# Fitting a minibinder to the edge of an OB-fold

The binder in this story covers an exposed strand, the neighbouring loops and a short helix on an OB-fold nucleic acid binding domain-containing protein from Enterobacteriaceae. It is an 89-residue minibinder that lays its second strand alongside the target's strand and rests its second helix nearby. Every structure and binding effect described here is computed, not measured.

Target sequence: RYEDRTQLYKIGDLLPAIYATVEGEVLNCNISFGGRRMMTCQISDGTGILTMRFFNFNAAMKNSLATGRRVTAYGEIKRGNHGAEIIH

Starting binder: ELSISIRFEGGRLVLNLTESEPSRSERERHRRRTIRRIREFLELIKSFREMFERFSSAYDGESEVSREEFLDQLDEMIEFLKELLEDLQ

Co-folded model of the target and the binder:
Amino acid sequence: RYEDRTQLYKIGDLLPAIYATVEGEVLNCNISFGGRRMMTCQISDGTGILTMRFFNFNAAMKNSLATGRRVTAYGEIKRGNHGAEIIH
Amino acid sequence: ELSISIRFEGGRLVLNLTESEPSRSERERHRRRTIRRIREFLELIKSFREMFERFSSAYDGESEVSREEFLDQLDEMIEFLKELLEDLQ
């Protein structure tokens, strides 16, 4: 079966182990340090909250994720501590 | 507006940088204000790092991380803040 990256899922409908494209508004971003640094960004489309985790990122990428900005994300859905997440 | 804070969680420093997107007419004023606030925060963290390095030599392993690891995390955050300023200027 072909995977259709143009099909948008509601964040509230996401299930683990699928690949999905979602669109949402950035709620917040934070960065943890120590060993491998990680950026965590939460987005919402009103039906749920998706967590995006980035291990390879720079300051420009952080600056592109201002709160309130609408973004499109694609990846494999995993279950994290705070619900659905995509690891980039 | 820009919200800058730090917390220590699970042995890791976590930097929160939450910034609202400004209106088009306020974009330049917002950028200058953001730069100023990040610069001010960076100077506070640098001062704290120096104080900690100078006065924490007796601090030991009852914390979640060693003194050296904590100093390394402060340096990592300082470097990221410098990169952030460079991108904005």
């Amino acid at each position: 079966r072909y995977e259709d990256r143009t099909q948008l899922y509601k964040i509230g409908d996401l299930l683990p182990a699928i690949y999905a494209t979602v669109e949402g508004e950035v709620l917040n971003c934070n960065i943890s340090f120590g060993g491998r640094r990680m950026m965590t960004c939460q987005i919402s489309d009103g039906t749920g909250i998706l967590t995006m985790r980035f291990f390879n990122f720079n300051a420009a990428m952080k600056n592109s994720l201002a709160t309130g900005r609408r973004v499109t994300a694609y990846g494999e859905i995993k279950r994290g501590n705070h619900g659905a997440e995509i690891i980039h | 507006e820009l919200s800058i804070s730090i917390r220590f969680e699970g042995g890791r420093l976590v930097l929160n940088l939450t910034e609202s997107e400004p209106s088009r007419s306020e974009r330049e004023r917002h950028r200058r204000r953001t730069i100023r606030r990040i610069r001010e925060f960076l100077e506070l963290i640098k001062s704290f790092r120096e104080m900690f390095e100078r006065f924490s030599s007796a601090y030991d392993g009852e914390s979640e991380v060693s003194r050296e690891e904590f100093l390394d995390q402060l340096d990592e955050m300082i470097e990221f803040l410098k990169e952030l300023l460079e991108d904005l200027q």

Each candidate adds mutations to the reference, the best design so far, and is compared with it.

## Candidate 1

The mutations are L to Y at position 13 and D to L at position 87. L13 pairs through its backbone with target F33, while D87 touches target A60 and hydrogen-bonds to N63. The predicted effect on affinity is detrimental. Y13 keeps the pairing, but L87 cannot make the side-chain hydrogen bond, which may explain part of the loss.

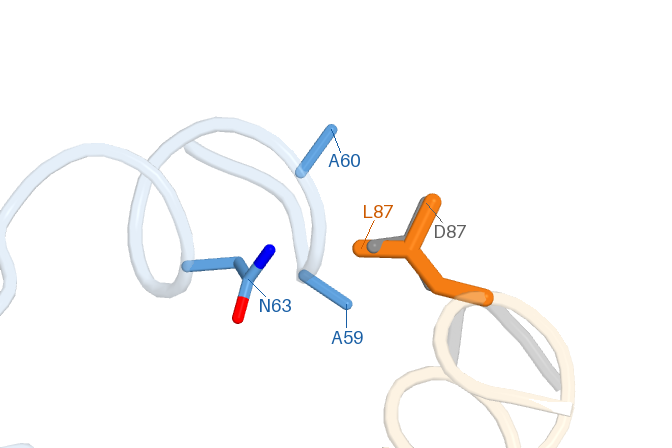
D to L at position 87 near target A59, A60 and N63, with the old side chain gray, the new one orange and target residues blue. In every panel, a dashed line is a polar contact in that particular model; the text goes by what most predictions agree on, which may be fewer bonds.

## Candidate 2

Next come L to E at position 13 and E to K at position 19, whose backbones bond to target F33 and T67 respectively. The modelled grip loosens sharply. Both bonds survive and K19 reaches target A66, but binder V14 and L17 lose contacts. A charge at 13 may unsettle the strand.

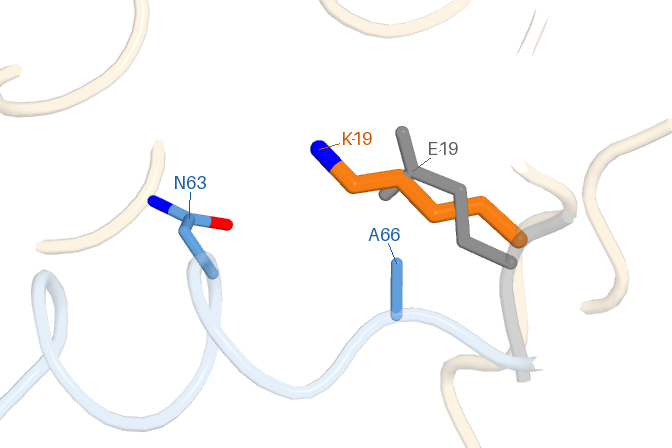
E to K at position 19, with target N63 and A66.

## Candidate 3

This one changes E to F at position 19 and E to K at position 83. E19 bonds to target T67's backbone, and E83 grazes target R37 and A59. The pair is predicted to impair binding. F19 adds no contact, and K83 no longer approaches R37, possibly because like charges repel.

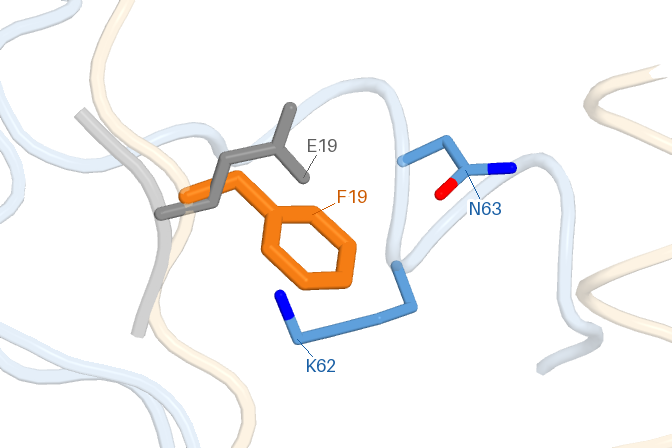
E to F at position 19, with target K62 and N63.

## Candidate 4

The changes are S to G at position 20 and E to K at position 76. S20 brushes target T67, while E76 leans on target F33 and bonds to G34's backbone. Compared with the reference, they are predicted to preserve affinity. K76 still meets F33 and bonds to G35 instead, suggesting that either charge serves here.

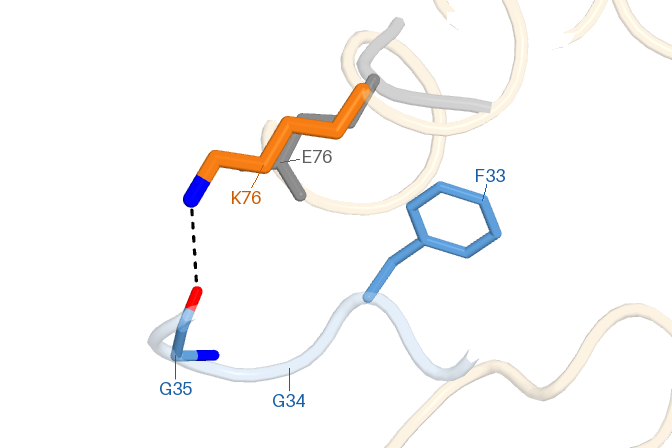
E to K at position 76, with target F33, G34 and G35.

## Candidate 5

Here we have E to I at position 19, the backbone partner of target T67, and Q to M at position 73, which covers target F33 and G34. For predicted binding, the pair is beneficial, and it becomes the reference. Both positions keep their partners. Methionine plausibly suits the aromatic ring better than polar glutamine, though either mutation could be responsible.

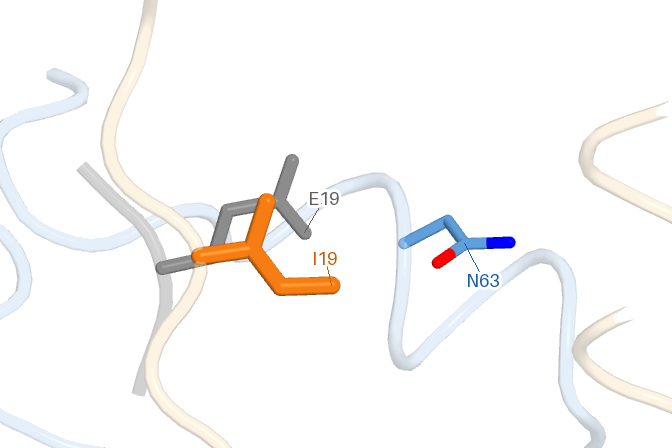
E to I at position 19, with target N63.

## Candidate 6

N to H at position 16 joins E to K at position 76. N16 skims target C29 and N30, and E76 rests against target F33. In the model, affinity seems intact. H16 hydrogen-bonds to N30, but binder V14 loses touch with that residue, perhaps an even trade. K76 keeps its contact.

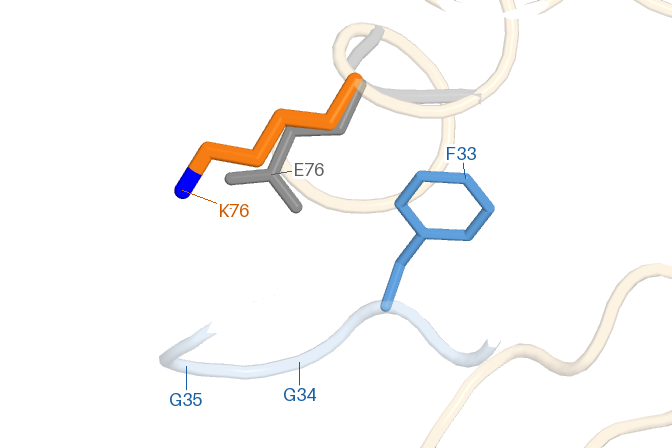
E to K at position 76, beside target F33, G34 and G35.

## Candidate 7

The mutations are L to H at position 13, opposite target F33, and F to L at position 80. F80 nestles among target I31, F33, F57, A59 and K62. The expected effect on affinity is strongly detrimental. L80 reaches only I31, so it probably underfills this largely hydrophobic site. H13 retains its backbone bond but may share the blame.

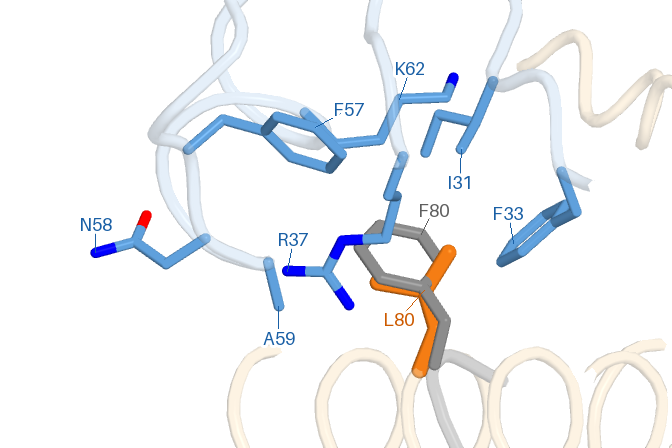
F to L at position 80, among target I31, F33, F57, A59 and K62.

## Candidate 8

The same sites now take L to T at position 13 and F to H at position 80, replacing target F33's backbone partner and the ring that lies against I31, F33 and F57. The predicted grip loosens greatly. The binder cannot be placed reliably, so its contacts are unknown. Making both hydrophobic residues polar may be too disruptive.

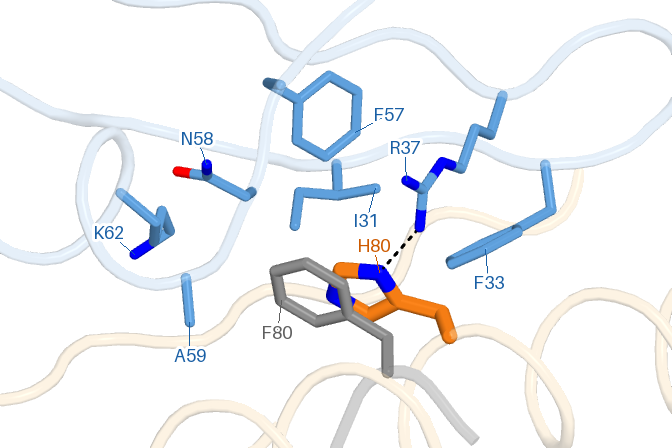
F to H at position 80, with target I31, F33 and F57.

## Candidate 9

This candidate has E to Y at position 83 and L to Y at position 84. E83 lies at the fringe of target R37 and A59, and L84 contacts target A59 and K62. Binding appears impaired in the prediction. Y84 gains a hydrogen bond to target N63, but binder L88 loses that neighbour and Y83 lacks the approach to R37. The rings may crowd the helix.

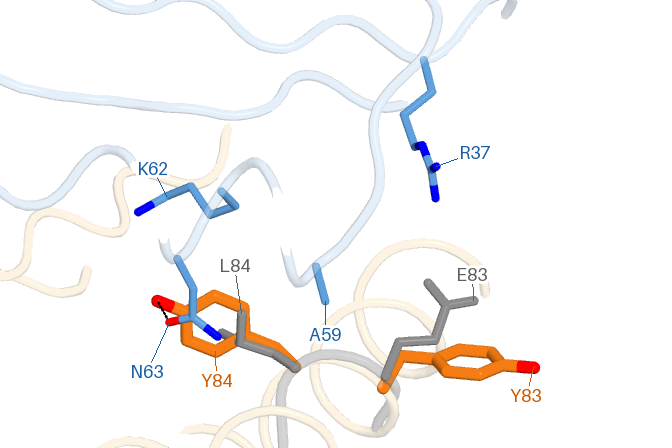
E to Y at position 83 and L to Y at position 84, with target R37, A59, K62 and N63.

## Candidate 10

Next are E to R at position 21 and E to Y at position 76. E21 forms a salt bridge with target R69, and E76 touches target F33. Against the reference, they are predicted to reduce affinity substantially. Y76 keeps its contact, but R21 puts a positive charge beside R69, and binder I19 loses its bond to target T67. Repulsion likely pushes the loop away.

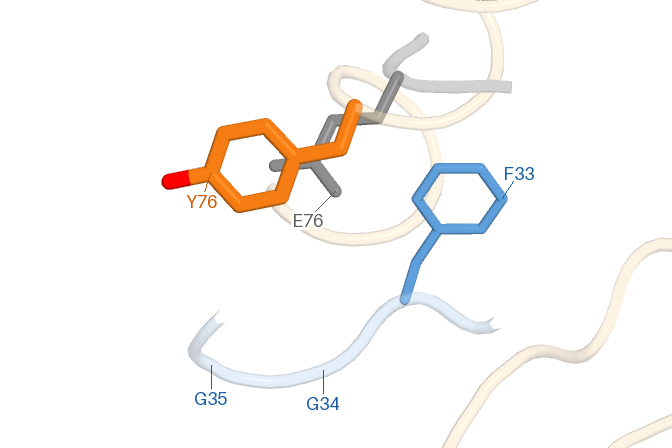
E to Y at position 76, with target F33, G34 and G35.

## Candidate 11

R to I at position 12 comes with F to M at position 80. R12 hydrogen-bonds to target S32, G34 and R36, while F80 fills the site around target I31 and F57. For computed binding, the pair is inconsequential. I12 gives up those bonds, so they may be dispensable. M80 still reaches target I31, F33 and F57, suggesting that a long, flexible hydrophobe can replace the ring.

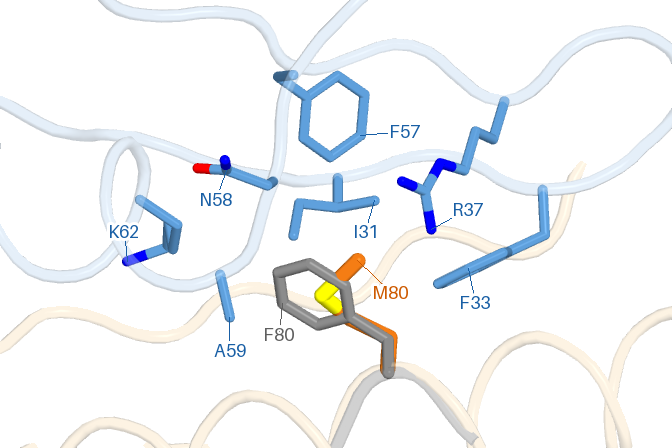
F to M at position 80, with target I31, F33 and F57.

## Candidate 12

The changes are R to F at position 12, which bonds along the target's S32 to R36 stretch, and E to V at position 76, beside target F33. They seem to diminish predicted affinity. F12 touches S32 and G34 just as I12 does, and V76 still meets F33, so the contacts offer no clear explanation.

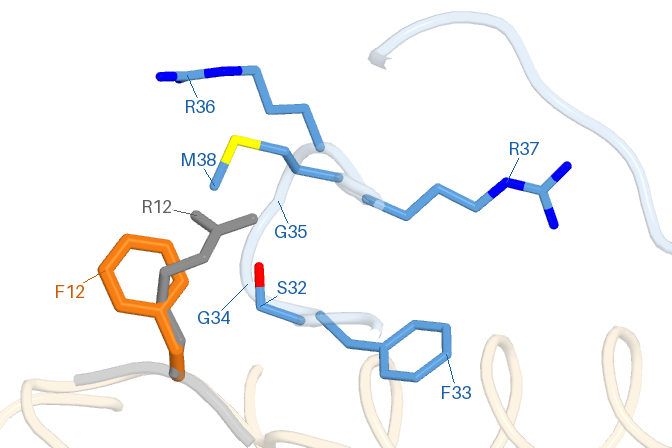
R to F at position 12, along target S32 through M38.

## Candidate 13

Here L to A at position 13 accompanies M to R at position 73. L13 pairs with target F33, and M73 covers F33 and G34. The predicted effect on affinity is severely detrimental. A13 keeps its backbone bond, while R73 retains G34 but loses F33. Less hydrophobic bulk around that ring is a plausible cause.

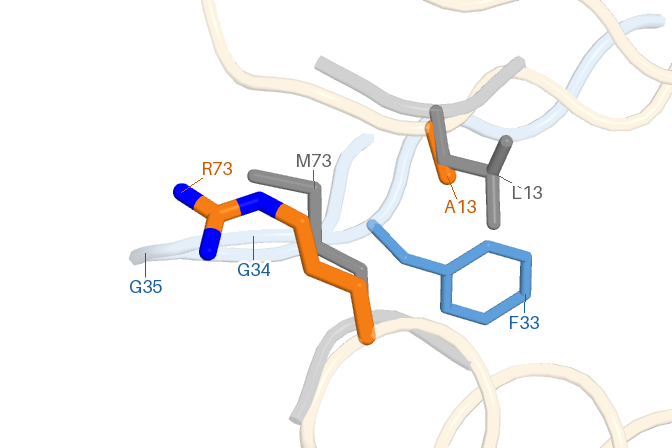
L to A at position 13 and M to R at position 73, with target F33, G34 and G35.

## Candidate 14

This pair is N to H at position 16, lightly touching target C29 and N30, and L to I at position 17, which contacts target K62 and bonds to it through the backbone. The modelled grip neither tightens nor loosens. H16 settles against N30, and I17 keeps the bond but otherwise loses contact with K62. These small shifts may cancel.

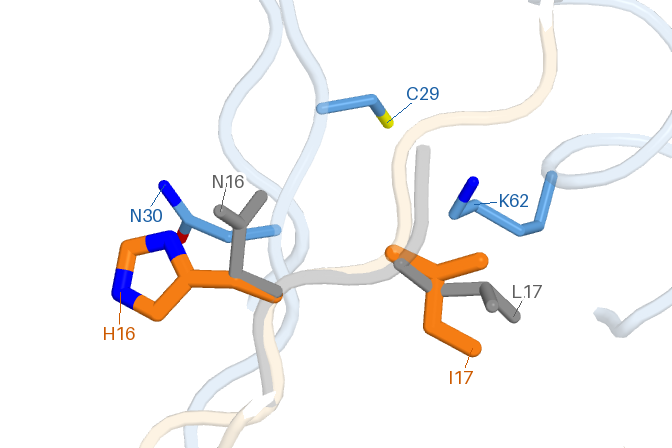
N to H at position 16 and L to I at position 17, with target C29, N30 and K62.

## Candidate 15

The mutations are L to F at position 15, the backbone partner of target I31, and E to I at position 83, marginally near target R37 and A59. They appear to impair predicted binding badly. F15 keeps the pairing, I83 lacks the approach to R37, and binder F80 loses target K62. The added ring may crowd F80.

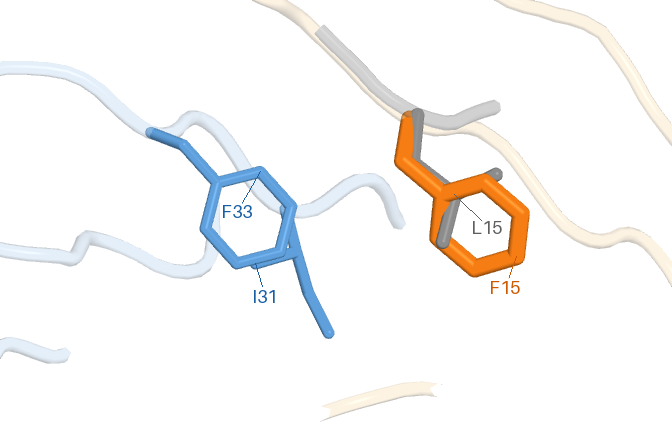
L to F at position 15, with target I31 and F33.

## Candidate 16

E to Y at position 21 replaces target R69's salt-bridge partner, and F to E at position 80 replaces the ring against target I31, F33 and F57. Relative to the reference, they are predicted to reduce affinity greatly. The binder shifts, and Y21 finds no stable contact. E80 forms salt bridges with target R37 and K62, but these apparently cannot make up for what is lost.

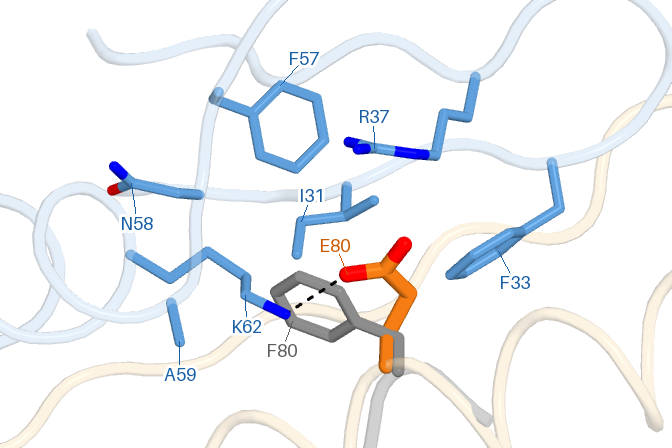
F to E at position 80, with target I31, F33, R37, F57 and K62.

## Candidate 17

Now come S to P at position 20, which brushes target T67, and D to E at position 87, which touches target A60 and bonds to N63. For predicted binding, they are beneficial, and this becomes the reference. The longer E87 spans target A59, A60 and N63, though without the hydrogen bond. P20 grazes target A66 and T67 and may stiffen the binder's loop. Either could account for the gain.

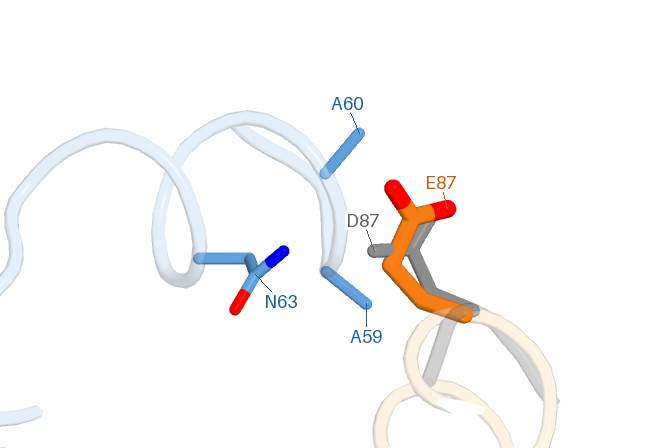
D to E at position 87, with target A59, A60 and N63.

## Candidate 18

The changes are T to N at position 18, which rests on target T67, and S to T at binder position 66, which has no lasting target contact. They seem to enhance computed affinity and are carried forward. N18 meets target N28 and hydrogen-bonds to C29's backbone. T66 still makes no steady contact, so N18 is the likelier contributor.

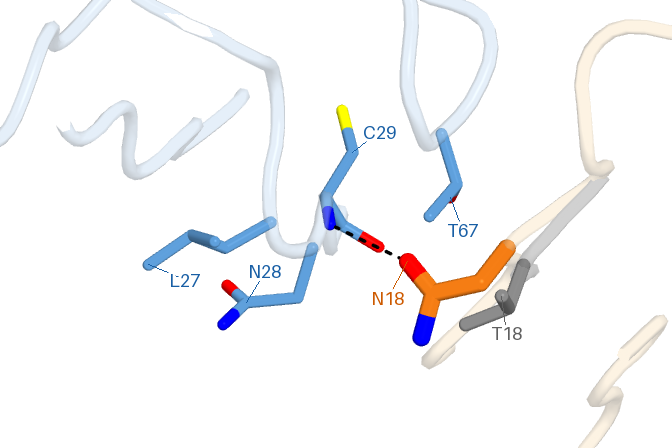
T to N at position 18, with target L27, N28, C29 and T67.

## The resulting design

Candidate 18 is the overall best. It carries N18, I19, P20, T66, M73 and E87, has a confidently modelled interface, and is predicted to bind far better than the start.

Final binder: ELSISIRFEGGRLVLNLNIPEPSRSERERHRRRTIRRIREFLELIKSFREMFERFSSAYDGESEVTREEFLDMLDEMIEFLKELLEELQ

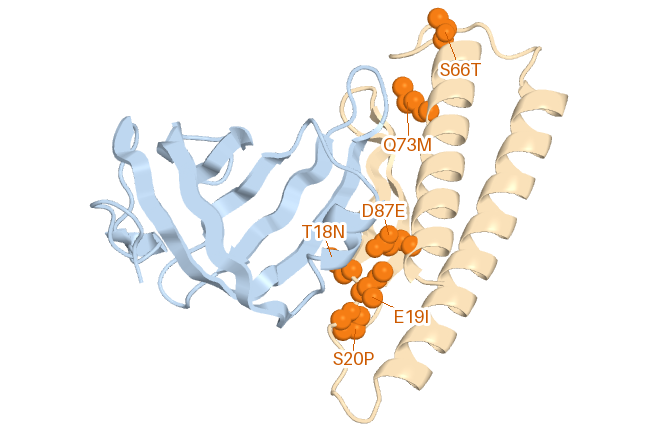
The whole final complex, with the target pale blue, the binder pale orange and side chains changed from the start as orange spheres.

## What this target wants

Mutations always came in pairs, so these preferences are inferences. The predictions favor a binder strand whose positions 13, 15 and 17 pair with target F33, I31 and C29. Leucine is the safest choice at 13: every candidate replacing it fares worse, perhaps because the side chain supports the binder's own fold. Further along, they favor asparagine at 18, isoleucine at 19, proline at 20 and an acidic residue at 21 facing target R69.

On the helix, they favor a large hydrophobe at 80, phenylalanine or possibly methionine, against target I31, F33 and F57. Methionines at 73 and 77 cover F33, while L84 and E87 meet the target's short helix. Position 76 tolerates lysine, and 16 tolerates histidine.

They argue against shorter or polar side chains at 80, arginine at 21 or 73, aromatic rings at 15 or 84, and replacing E83. Extra hydrogen bonds and salt bridges are not enough when the surrounding fit suffers.